The target is an MBL fold metallo-hydrolase from Bacteroidales.

Target sequence: MISVLTFNHFEVNCSVIFDQTKECVLVDVCCQTESERKELLDFIQKNELQVKHILLTHAHIDHVCGAGFITKEFNLPLELHKDGDTMIGLLDAQAEMMGFNIEGMEDVKFKYIDKNDIIKYGNSELIVLETPGHCAGSVCFYNQKESFVVVGDVLFQNSIGRTDLPTGNFDTLMKSIKENLFTLPDTTFVISGHGPATKIGYEKENNPFIN

Starting minibinder sequence: GRIEPLLEPSSDPAEMRAYVDELFDQVFDLFGRRGDERILGRLRRIRELFEKRPDEVNDLYLWFREFVIAIQQ

Computed backbone of the complex, before any changes:
């Protein structure tokens, strides 16, 4: 089961993923205000969720900005791809230039994940897919059994991630999408970092940047 | 005026530094004439980032380009 809460002035989609055991994975916790932090914590409490993993698709400021808050709240590391360290090293610059608060980020403990790693929660699992091109260290989290994939800013309904920020590359992004997303079943539900959900089959047929 | 930061990153750090310095001068002039002390304060902090991290000028420029676009909207 996946629920999406949208936060901050870039309207980033935070995913709350759980199964019948109530074990829970959080992806891209991006709360900026006390009201947003309360909204996420209230959702977790109301649904009796037990947070087991705090995951990051990529280390752009609008996605990672809540990491200081959430890793402290649950005493868990932030899990990201090692290649995201370049962007983590630029977070202070990103925050100043994009208007974000990253209070508490200095205390965050990191744990590295890699392609084909398995993230377990309850009786369920996510498979880590490596998808650079928007940003170095960009990954997707794929639940094969439930047929959904959380893709950050790799693929959007009728669009793709931009490739003109540091570590971006258009040809790399195309390769990532074609080799690691478009090889998933057509019925796989796509949860993007911004905007509406989509499906792999729909984007294979209709995405103007790919066709 | 409107400022259009159009330069793509360069393998020549001295060329990038010179362009960034010129871009700072243009943005400081524009917002200085407007008396926008909040933006001017942010510009000073961003200049300090460039000064402290000279080996990262291309990456910092790409984020600074986003800042320059955003503050003119």
């Amino acid at each position: 089961m996946i629920s999406v809460l949208t936060f901050n002035h870039f309207e980033v989609n935070c995913s709350v993923i759980f199964d019948q055991t109530k074990e829970c994975v959080l992806v891209d916790v991006c709360c900026q205000t006390e009201s947003e932090r309360k909204e996420l914590l209230d959702f977790i409490q109301k649904n009796e969720l037990q947070v087991k993993h705090i995951l990051l698709t990529h280390a752009h400021i609008d996605h990672v900005c809540g990491a200081g808050f959430i890793t402290k709240e649950f005493n868990l590391p932030l899990e990201l791809h090692k290649d995201g360290d370049t962007m983590i090293g630029l977070l202070d610059a990103q925050a100043e230039m994009m208007g974000f608060n990253i209070e508490g980020m200095e205390d965050v403990k990191f744990k590295y994940i890699d392609k084909n790693d398995i993230i377990k929660y309850g009786n369920s699992e996510l498979i880590v897919l490596e998808t650079p091109g928007h940003c170095a260290g960009s990954v997707c989290f794929y639940n094969q059994k439930e047929s959904f994939v959380v893709v950050g800013d790799v693929l959007f309904q009728n669009s793709i991630g931009r490739t003109d920020l540091p570590t971006g590359n258009f040809d790399t992004l195309m390769k990532s999408i074609k080799e690691n997303l478009f090889t998933l079943p057509d019925t796989t539900f796509v949860i993007s970092g911004h905007g509406p959900a989509t499906k792999i089959g729909y984007e294979k047929e209709n995405n103007p940047f790919i066709n | 005026g409107r400022i259009e930061p159009l330069l793509e990153p360069s393998s020549d750090p001295a060329e990038m530094r010179a362009y960034v310095d010129e871009l700072f001068d243009q943005v400081f002039d524009l917002f200085g004439r407007r008396g926008d002390e909040r933006i001017l304060g942010r510009l000073r902090r961003i200049r300090e980032l460039f000064e402290k991290r000279p080996d990262e000028v291309n990456d910092l420029y790409l984020w600074f380009r986003e800042f320059v676009i955003a503050i003119q909207q």

All structures and shifts in binding described here are computed predictions, and none has been checked by experiment.

## Design 1: proline and tyrosine

Q: What do Glu56→Pro, in a binder loop, and Leu62→Tyr, in helix 3, do to the starting design?

A: Computed binding goes down sharply. Leu62 originally rests against the target's Leu165 and Pro166, while Glu56 only grazes target Leu90. The mutant cannot be placed reliably, so its contacts are unknown. Tyrosine may be too bulky, or proline may distort the loop. The starting design remains the running best.

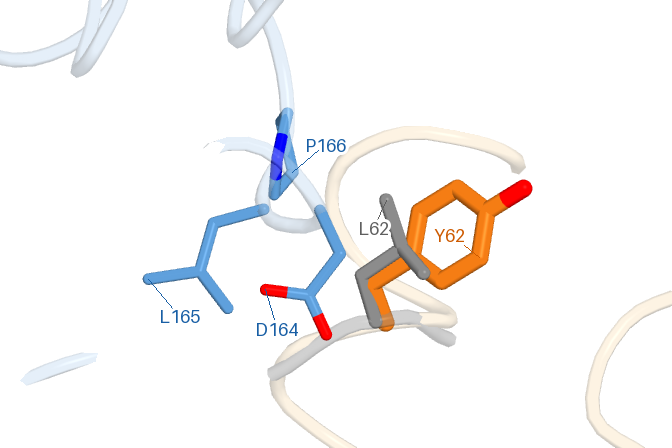
Leu62→Tyr beside target Asp164, Leu165 and Pro166, with the old side chain gray, the new one orange and target residues blue. Only one of the repeated predictions is pictured each time, with dashes for its possible hydrogen bonds; only those that persist from model to model count as bonds in the text.

## Design 2: two rings and an acid

Q: How do the loop mutations Arg53→His and Glu56→Tyr fare with Leu62→Asp?

A: Predicted binding is about level. Arg53's salt bridge to target Asp92 and hydrogen bond to the Gly89 backbone give way to His53 touching Leu90 and hydrogen-bonding to Asp92, which also pairs with binder Lys52. Tyr56 meets target Thr86 and Leu90. However, Asp62 keeps only Pro166, and binder Trp63 loses target His60 and Leu165. These changes may cancel, and none is kept.

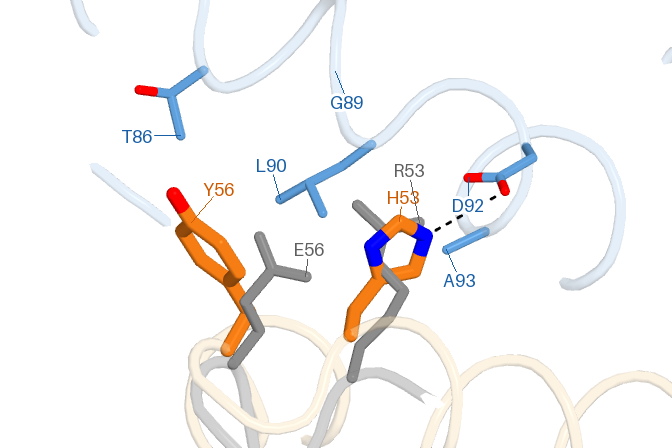
Arg53→His and Glu56→Tyr near target Thr86, Gly89, Leu90 and Asp92.

## Design 3: a pair of tyrosines

Q: What follows from Arg45→Tyr in helix 2 and Asp59→Tyr in helix 3?

A: The result is a predicted loss. Tyr59 keeps the contacts with target Leu90 and Pro166 and adds a hydrogen bond to Gln94. Tyr45 still touches target Glu96 but cannot form arginine's salt bridge, and binder Arg53 loses its bond to Gly89. The missing charge pair may outweigh the new hydrogen bond.

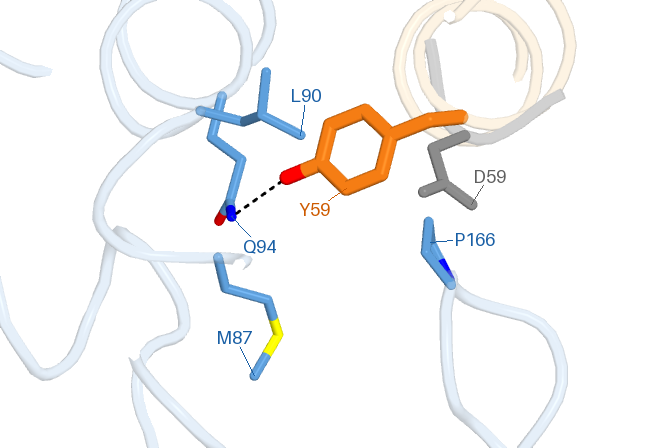
Asp59→Tyr among target Met87, Leu90, Gln94 and Pro166.

## Design 4: along helix 3

Q: Leu62→Val, Glu66→Asp and Phe67→Trp change size more than chemistry. What happens?

A: There is a large predicted loss. In the running best, Leu62 touches target Leu165 and Pro166, Glu66 reaches Met98 and Leu165 while pairing with Arg162, and Phe67 lies against Met97. No dependable complex emerges for the mutant. The shorter side chains may fall short of their partners, or tryptophan may crowd its site.

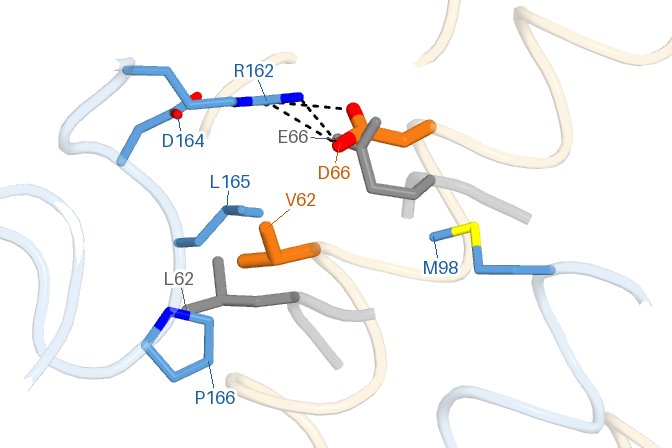
Glu66→Asp and Leu62→Val near target Met98, Arg162, Leu165 and Pro166.

## Design 5: positions 27, 53 and 59

Q: What comes of combining Val27→Leu in helix 1 with Arg53→His and Asp59→Gln?

A: Computed binding hardly moves, and the running best stands. Position 27 has no lasting target contact either way. His53 again engages target Leu90 and Asp92, with binder Leu49 and Lys52 gaining contacts nearby. Possibly offsetting this, Gln59 keeps target Pro166 but loses Leu90, and binder Glu66 slips off Leu165.

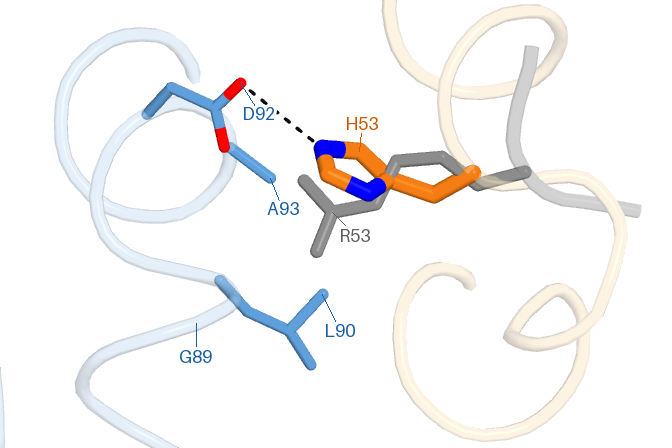
Arg53→His beside target Gly89, Leu90, Asp92 and Ala93.

## Design 6: position 64

Q: What does Phe64→His, in helix 3, do on its own?

A: It sends computed binding far down. Phe64 lies against target Met97, whose flexible, nonpolar side chain suits an aromatic ring. The histidine version has no trustworthy placement, but this lone mutation suggests that a smaller, polar ring weakens either that contact or the binder's own packing.

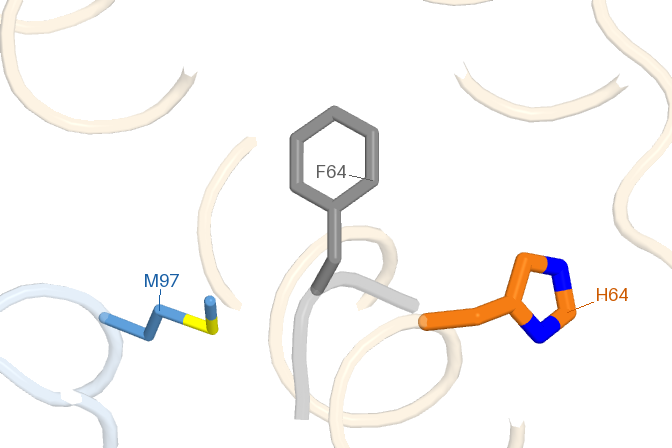
Phe64→His beside target Met97, with the variant overlaid on the earlier design's pose.

## Design 7: positions 56 and 63

Q: Where do Glu56→Arg and Trp63→His take the binder?

A: They bring a steep predicted loss. Glu56 only brushes the target, but Trp63, in helix 3, spans target His60, Gln94, Met97, Met98, Leu165 and Pro166. Histidine would probably cover this largely hydrophobic patch poorly. The new arrangement is uncertain, though, and Arg56 may share the blame.

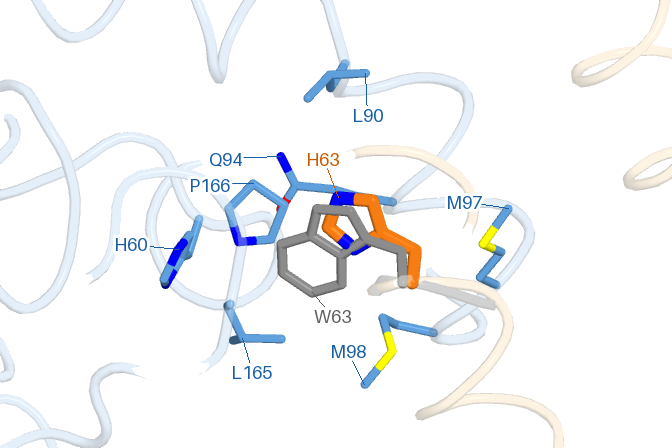
Trp63→His overlaid on the earlier design's pose, near target His60, Gln94, Met97, Met98, Leu165 and Pro166.

## Design 8: positions 45 and 60

Q: How does the binder respond to Arg45→His with Leu60→Lys?

A: Computed binding falls a long way. Arg45 normally pairs with target Glu96, and Leu60, in helix 3, lightly touches Leu90, Ala93 and Met97. The mutant's contacts cannot be read with confidence. A mostly neutral histidine would likely give up the salt bridge, while lysine would put a charge in nonpolar surroundings.

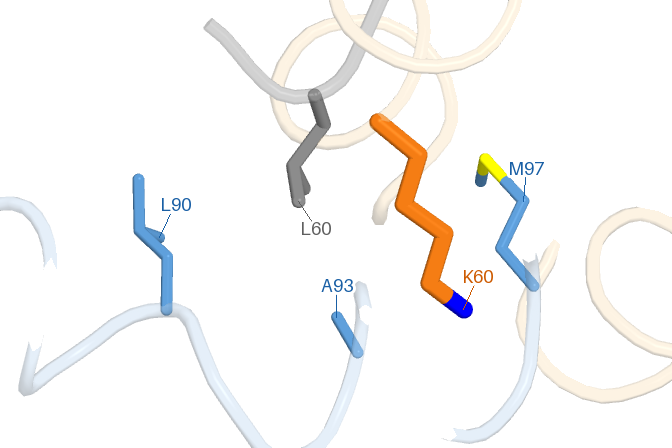
Leu60→Lys near target Leu90, Ala93 and Met97.

## Design 9: neighbors in helix 3

Q: What about Asp59→Gln together with Leu60→Gly?

A: The predicted loss is large, and no clear binding mode remains. Both original residues sit by target Leu90, and Asp59 also meets Pro166. Because Gln59 is tolerated in design 5, suspicion falls on glycine, which removes a hydrophobic side chain and tends to destabilize helices.

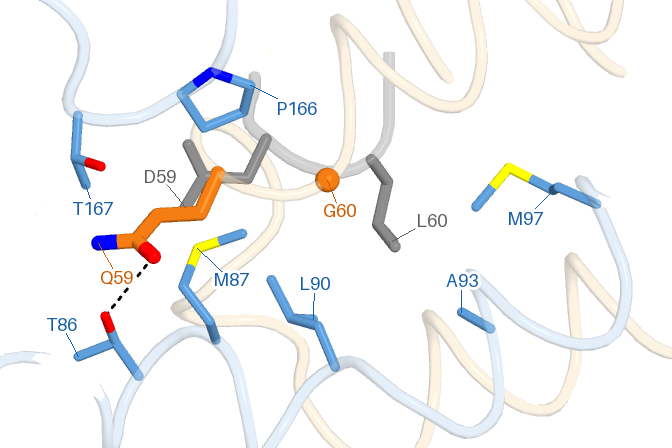
Asp59→Gln and Leu60→Gly near target Leu90, Ala93, Met97 and Pro166.

## Design 10: helix 2 and its loop

Q: What is the effect of Arg42→Leu, Phe50→Val and Arg53→Asn?

A: Computed binding drops heavily. Arg42 holds target Glu96 through a salt bridge and a backbone hydrogen bond, Phe50 skims Met97, and Arg53 pairs with Asp92. The mutant settles into no convincing position. Removing two positive charges opposite these acids is a plausible cause, although the smaller Val50 could also loosen the fold.

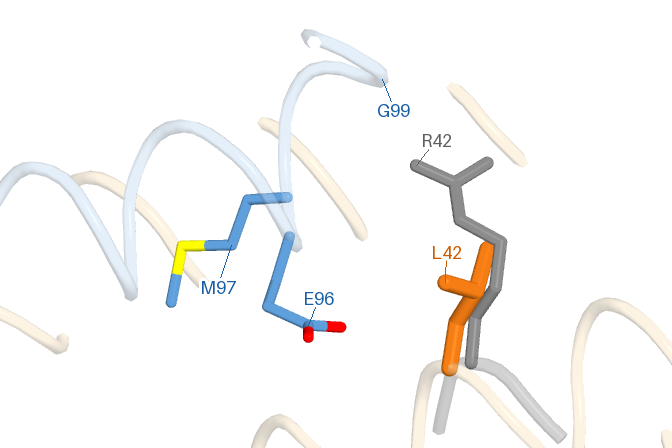
Arg42→Leu beside target Glu96, Met97 and Gly99.

## Design 11: position 53

Q: How does Arg53→Gln perform alone?

A: Computed binding goes down. Glutamine only grazes target Gly89 and Leu90, giving up arginine's backbone hydrogen bond and its salt bridge to Asp92. Binder Leu49 gains a contact with target Glu96, apparently too little to compensate. Engaging Asp92 seems to matter here.

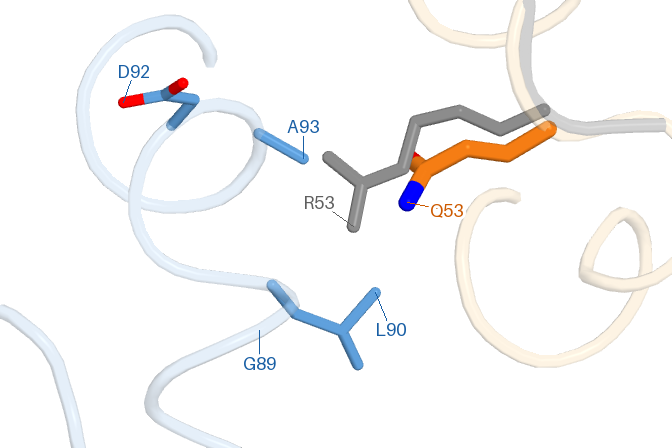
Arg53→Gln near target Gly89, Leu90, Asp92 and Ala93.

## Design 12: three lysines

Q: What happens with Arg42→Lys, Arg45→Lys and Glu66→Lys?

A: A large predicted loss follows, with no reliable model of the complex. Both arginines pair with target Glu96, and lysine keeps their charge but changes reach and hydrogen-bond geometry. At position 66, reversing the charge could turn attraction to target Arg162 into repulsion. These effects cannot be separated.

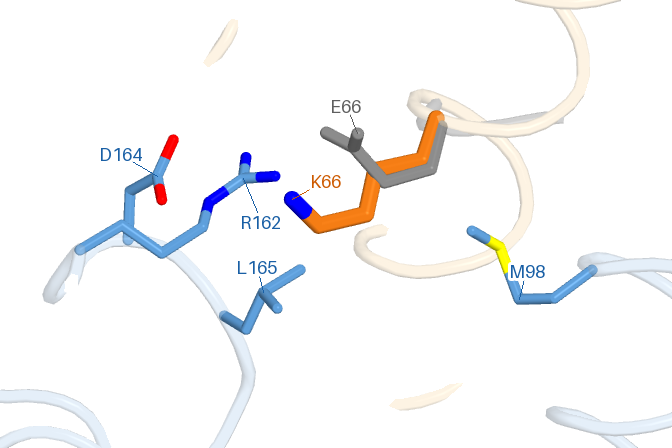
Glu66→Lys overlaid on the earlier design's pose, near target Met98, Arg162, Asp164 and Leu165.

## Design 13: positions 22 and 53

Q: How does Glu22→Asp, in helix 1, work out alongside Arg53→His?

A: Computed binding goes up, making this the new running best. Position 22 makes no steady target contact. His53 trades arginine's interactions for contact with target Leu90 and a hydrogen bond to Asp92. Binder Lys52 takes over the salt bridge to Asp92, and Leu49 settles against target Asp92 and Glu96. Meanwhile binder Asp59 loses Leu90, and Trp63 loses His60 and Leu165.

Histidine's ring may suit this border between nonpolar and acidic surface. Still, it brings no net predicted gain in designs 2 and 5, so either its companions there offset it or Asp22 contributes here.

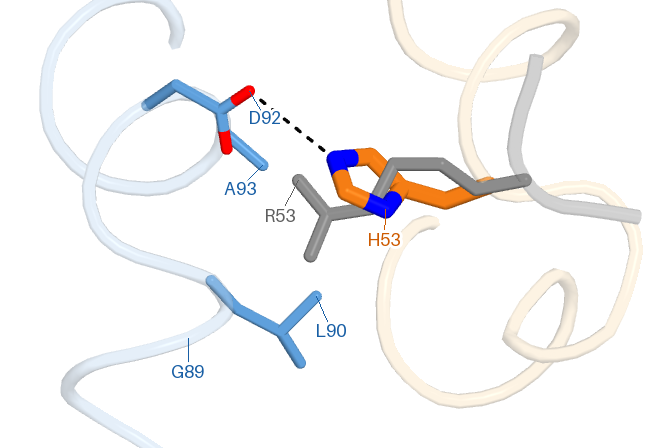
Arg53→His facing target Gly89, Leu90, Asp92 and Ala93.

## Design 14: position 56

Q: With Asp22 and His53 in place, what does Glu56→His do?

A: It delivers a predicted gain and joins the running best. Both side chains lie against target Leu90, and binder His53 now also nestles against Asp92. A ring may cover leucine better than a carboxylate does, and shedding a negative charge may help near this acidic stretch of the target.

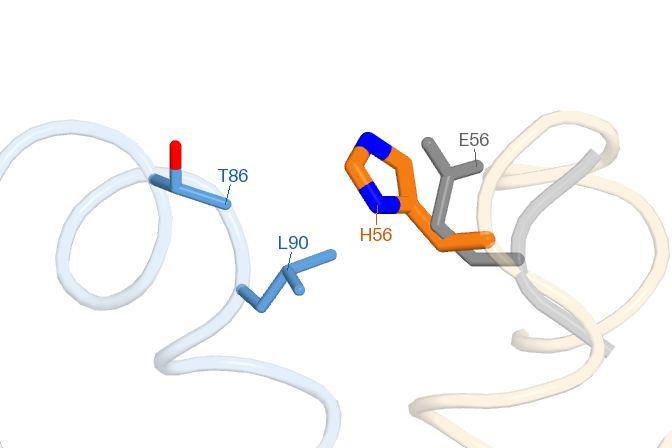
Glu56→His beside target Thr86 and Leu90.

## Design 15: positions 6, 38 and 63

Q: What results from Leu6→Pro in the opening loop, Arg38→Glu in helix 2 and Trp63→Phe?

A: Computed binding rises, and all three mutations are carried forward. Positions 6 and 38 have no lasting target contacts before or after. Phe63 retains target Met87, Gln94, Met97, Met98 and Pro166 while releasing Leu90 and Ala93. Binder Leu7 gains target Asp164 and Glu66 gains Leu165, although Arg65 loses its salt bridge to Asp164.

Unlike histidine in design 7, phenylalanine is fully nonpolar, which may suit the methionines. No single mutation can be given the credit, however.

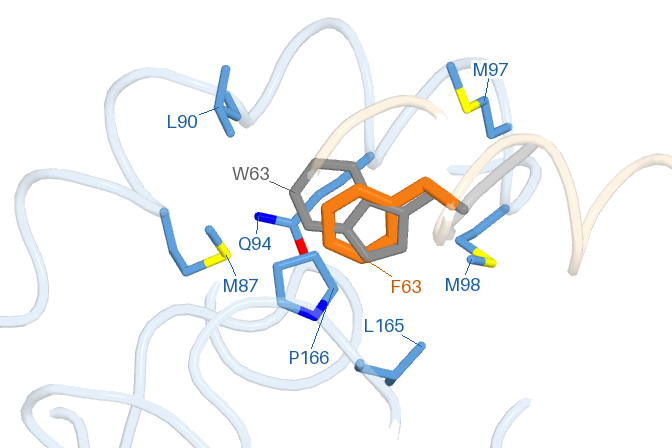
Trp63→Phe among target Met87, Gln94, Met97, Met98 and Pro166.

## Design 16: positions 7 and 59

Q: How do Leu7→Asp and Asp59→Gln compare with the running best?

A: They give a predicted loss. Asp7 drops leucine's contact with target Asp164, perhaps because the two acids repel. Gln59 preserves the contacts with target Leu90 and Pro166, and binder Arg65 regains its salt bridge to Asp164. That makes position 7 the likelier cause, though it is not tested alone.

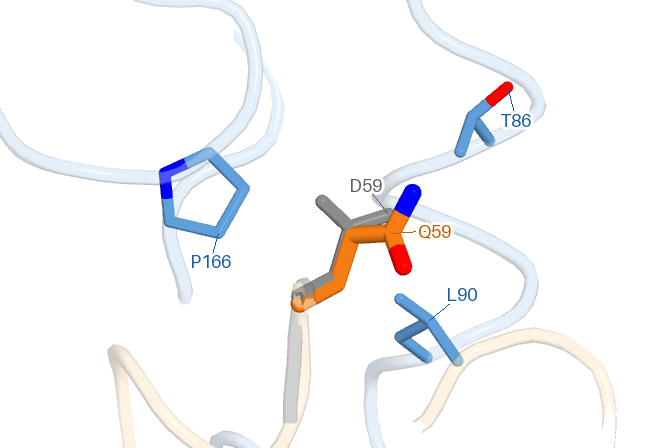
Asp59→Gln near target Thr86, Leu90 and Pro166.

## Design 17: position 62

Q: What does Leu62→Phe change?

A: Computed binding goes down. Leucine touches both target Leu165 and Pro166, whereas phenylalanine keeps only Pro166. Binder Phe64 also loses target Met97, and Glu66 loses Leu165, suggesting that the larger ring disturbs how helix 3 sits.

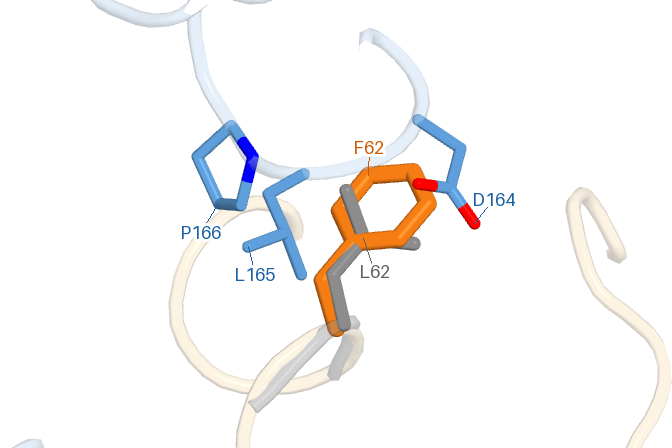
Leu62→Phe beside target Asp164, Leu165 and Pro166.

## Design 18: position 30

Q: What is the effect of Leu30→Lys in helix 1?

A: Predicted binding is essentially unchanged, and the mutation is not kept. Neither side chain makes steady contact with the target, which probably explains why a charge is tolerated.

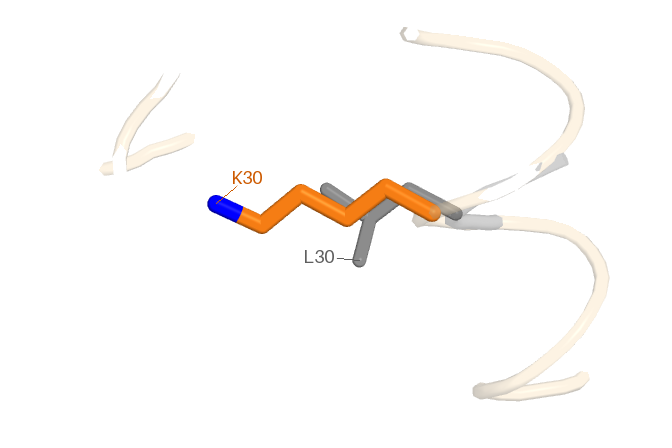
Leu30→Lys, with no target residue close enough to be drawn.

## What the target wants

The best design overall is design 15, which carries Leu6→Pro, Glu22→Asp, Arg38→Glu, Arg53→His, Glu56→His and Trp63→Phe. It shows a large predicted gain over the start, and its interface is modelled with confidence.

Final sequence: GRIEPPLEPSSDPAEMRAYVDDLFDQVFDLFGRRGDEEILGRLRRIRELFEKHPDHVNDLYLFFREFVIAIQQ

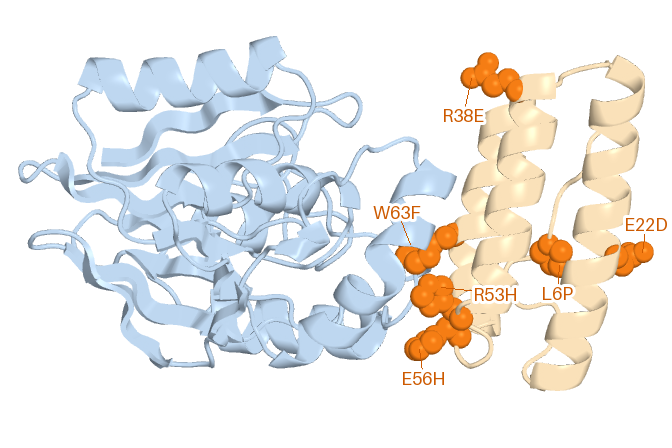
The whole final complex, with the target pale blue, the binder pale orange and side chains that differ from the start as orange spheres.

The predictions favor a hydrophobic face on binder helix 3. Phe63 sits among target Met87, Met97 and Met98, with Phe64 and Phe67 also against Met97. Leucine suits binder position 60, beside target Leu90 and Ala93, and position 62, beside Leu165 and Pro166.

Around that center, they favor complementary polar groups: binder Arg42 and Arg45 for target Glu96, Lys52 and His53 for target Asp92, and Glu66 for target Arg162. At the edges, binder His56 covers target Leu90 and Leu7 meets target Asp164. His56 is the only predicted gain traced to a single mutation.

Single mutations argue against histidine at binder position 64, phenylalanine at 62 and glutamine at 53. Combined mutations suggest, less firmly, avoiding a polar ring at 63, lysine or glycine at 60, an acid at 7, a shorter or positive side chain at 66, and replacement of the arginines facing target Glu96.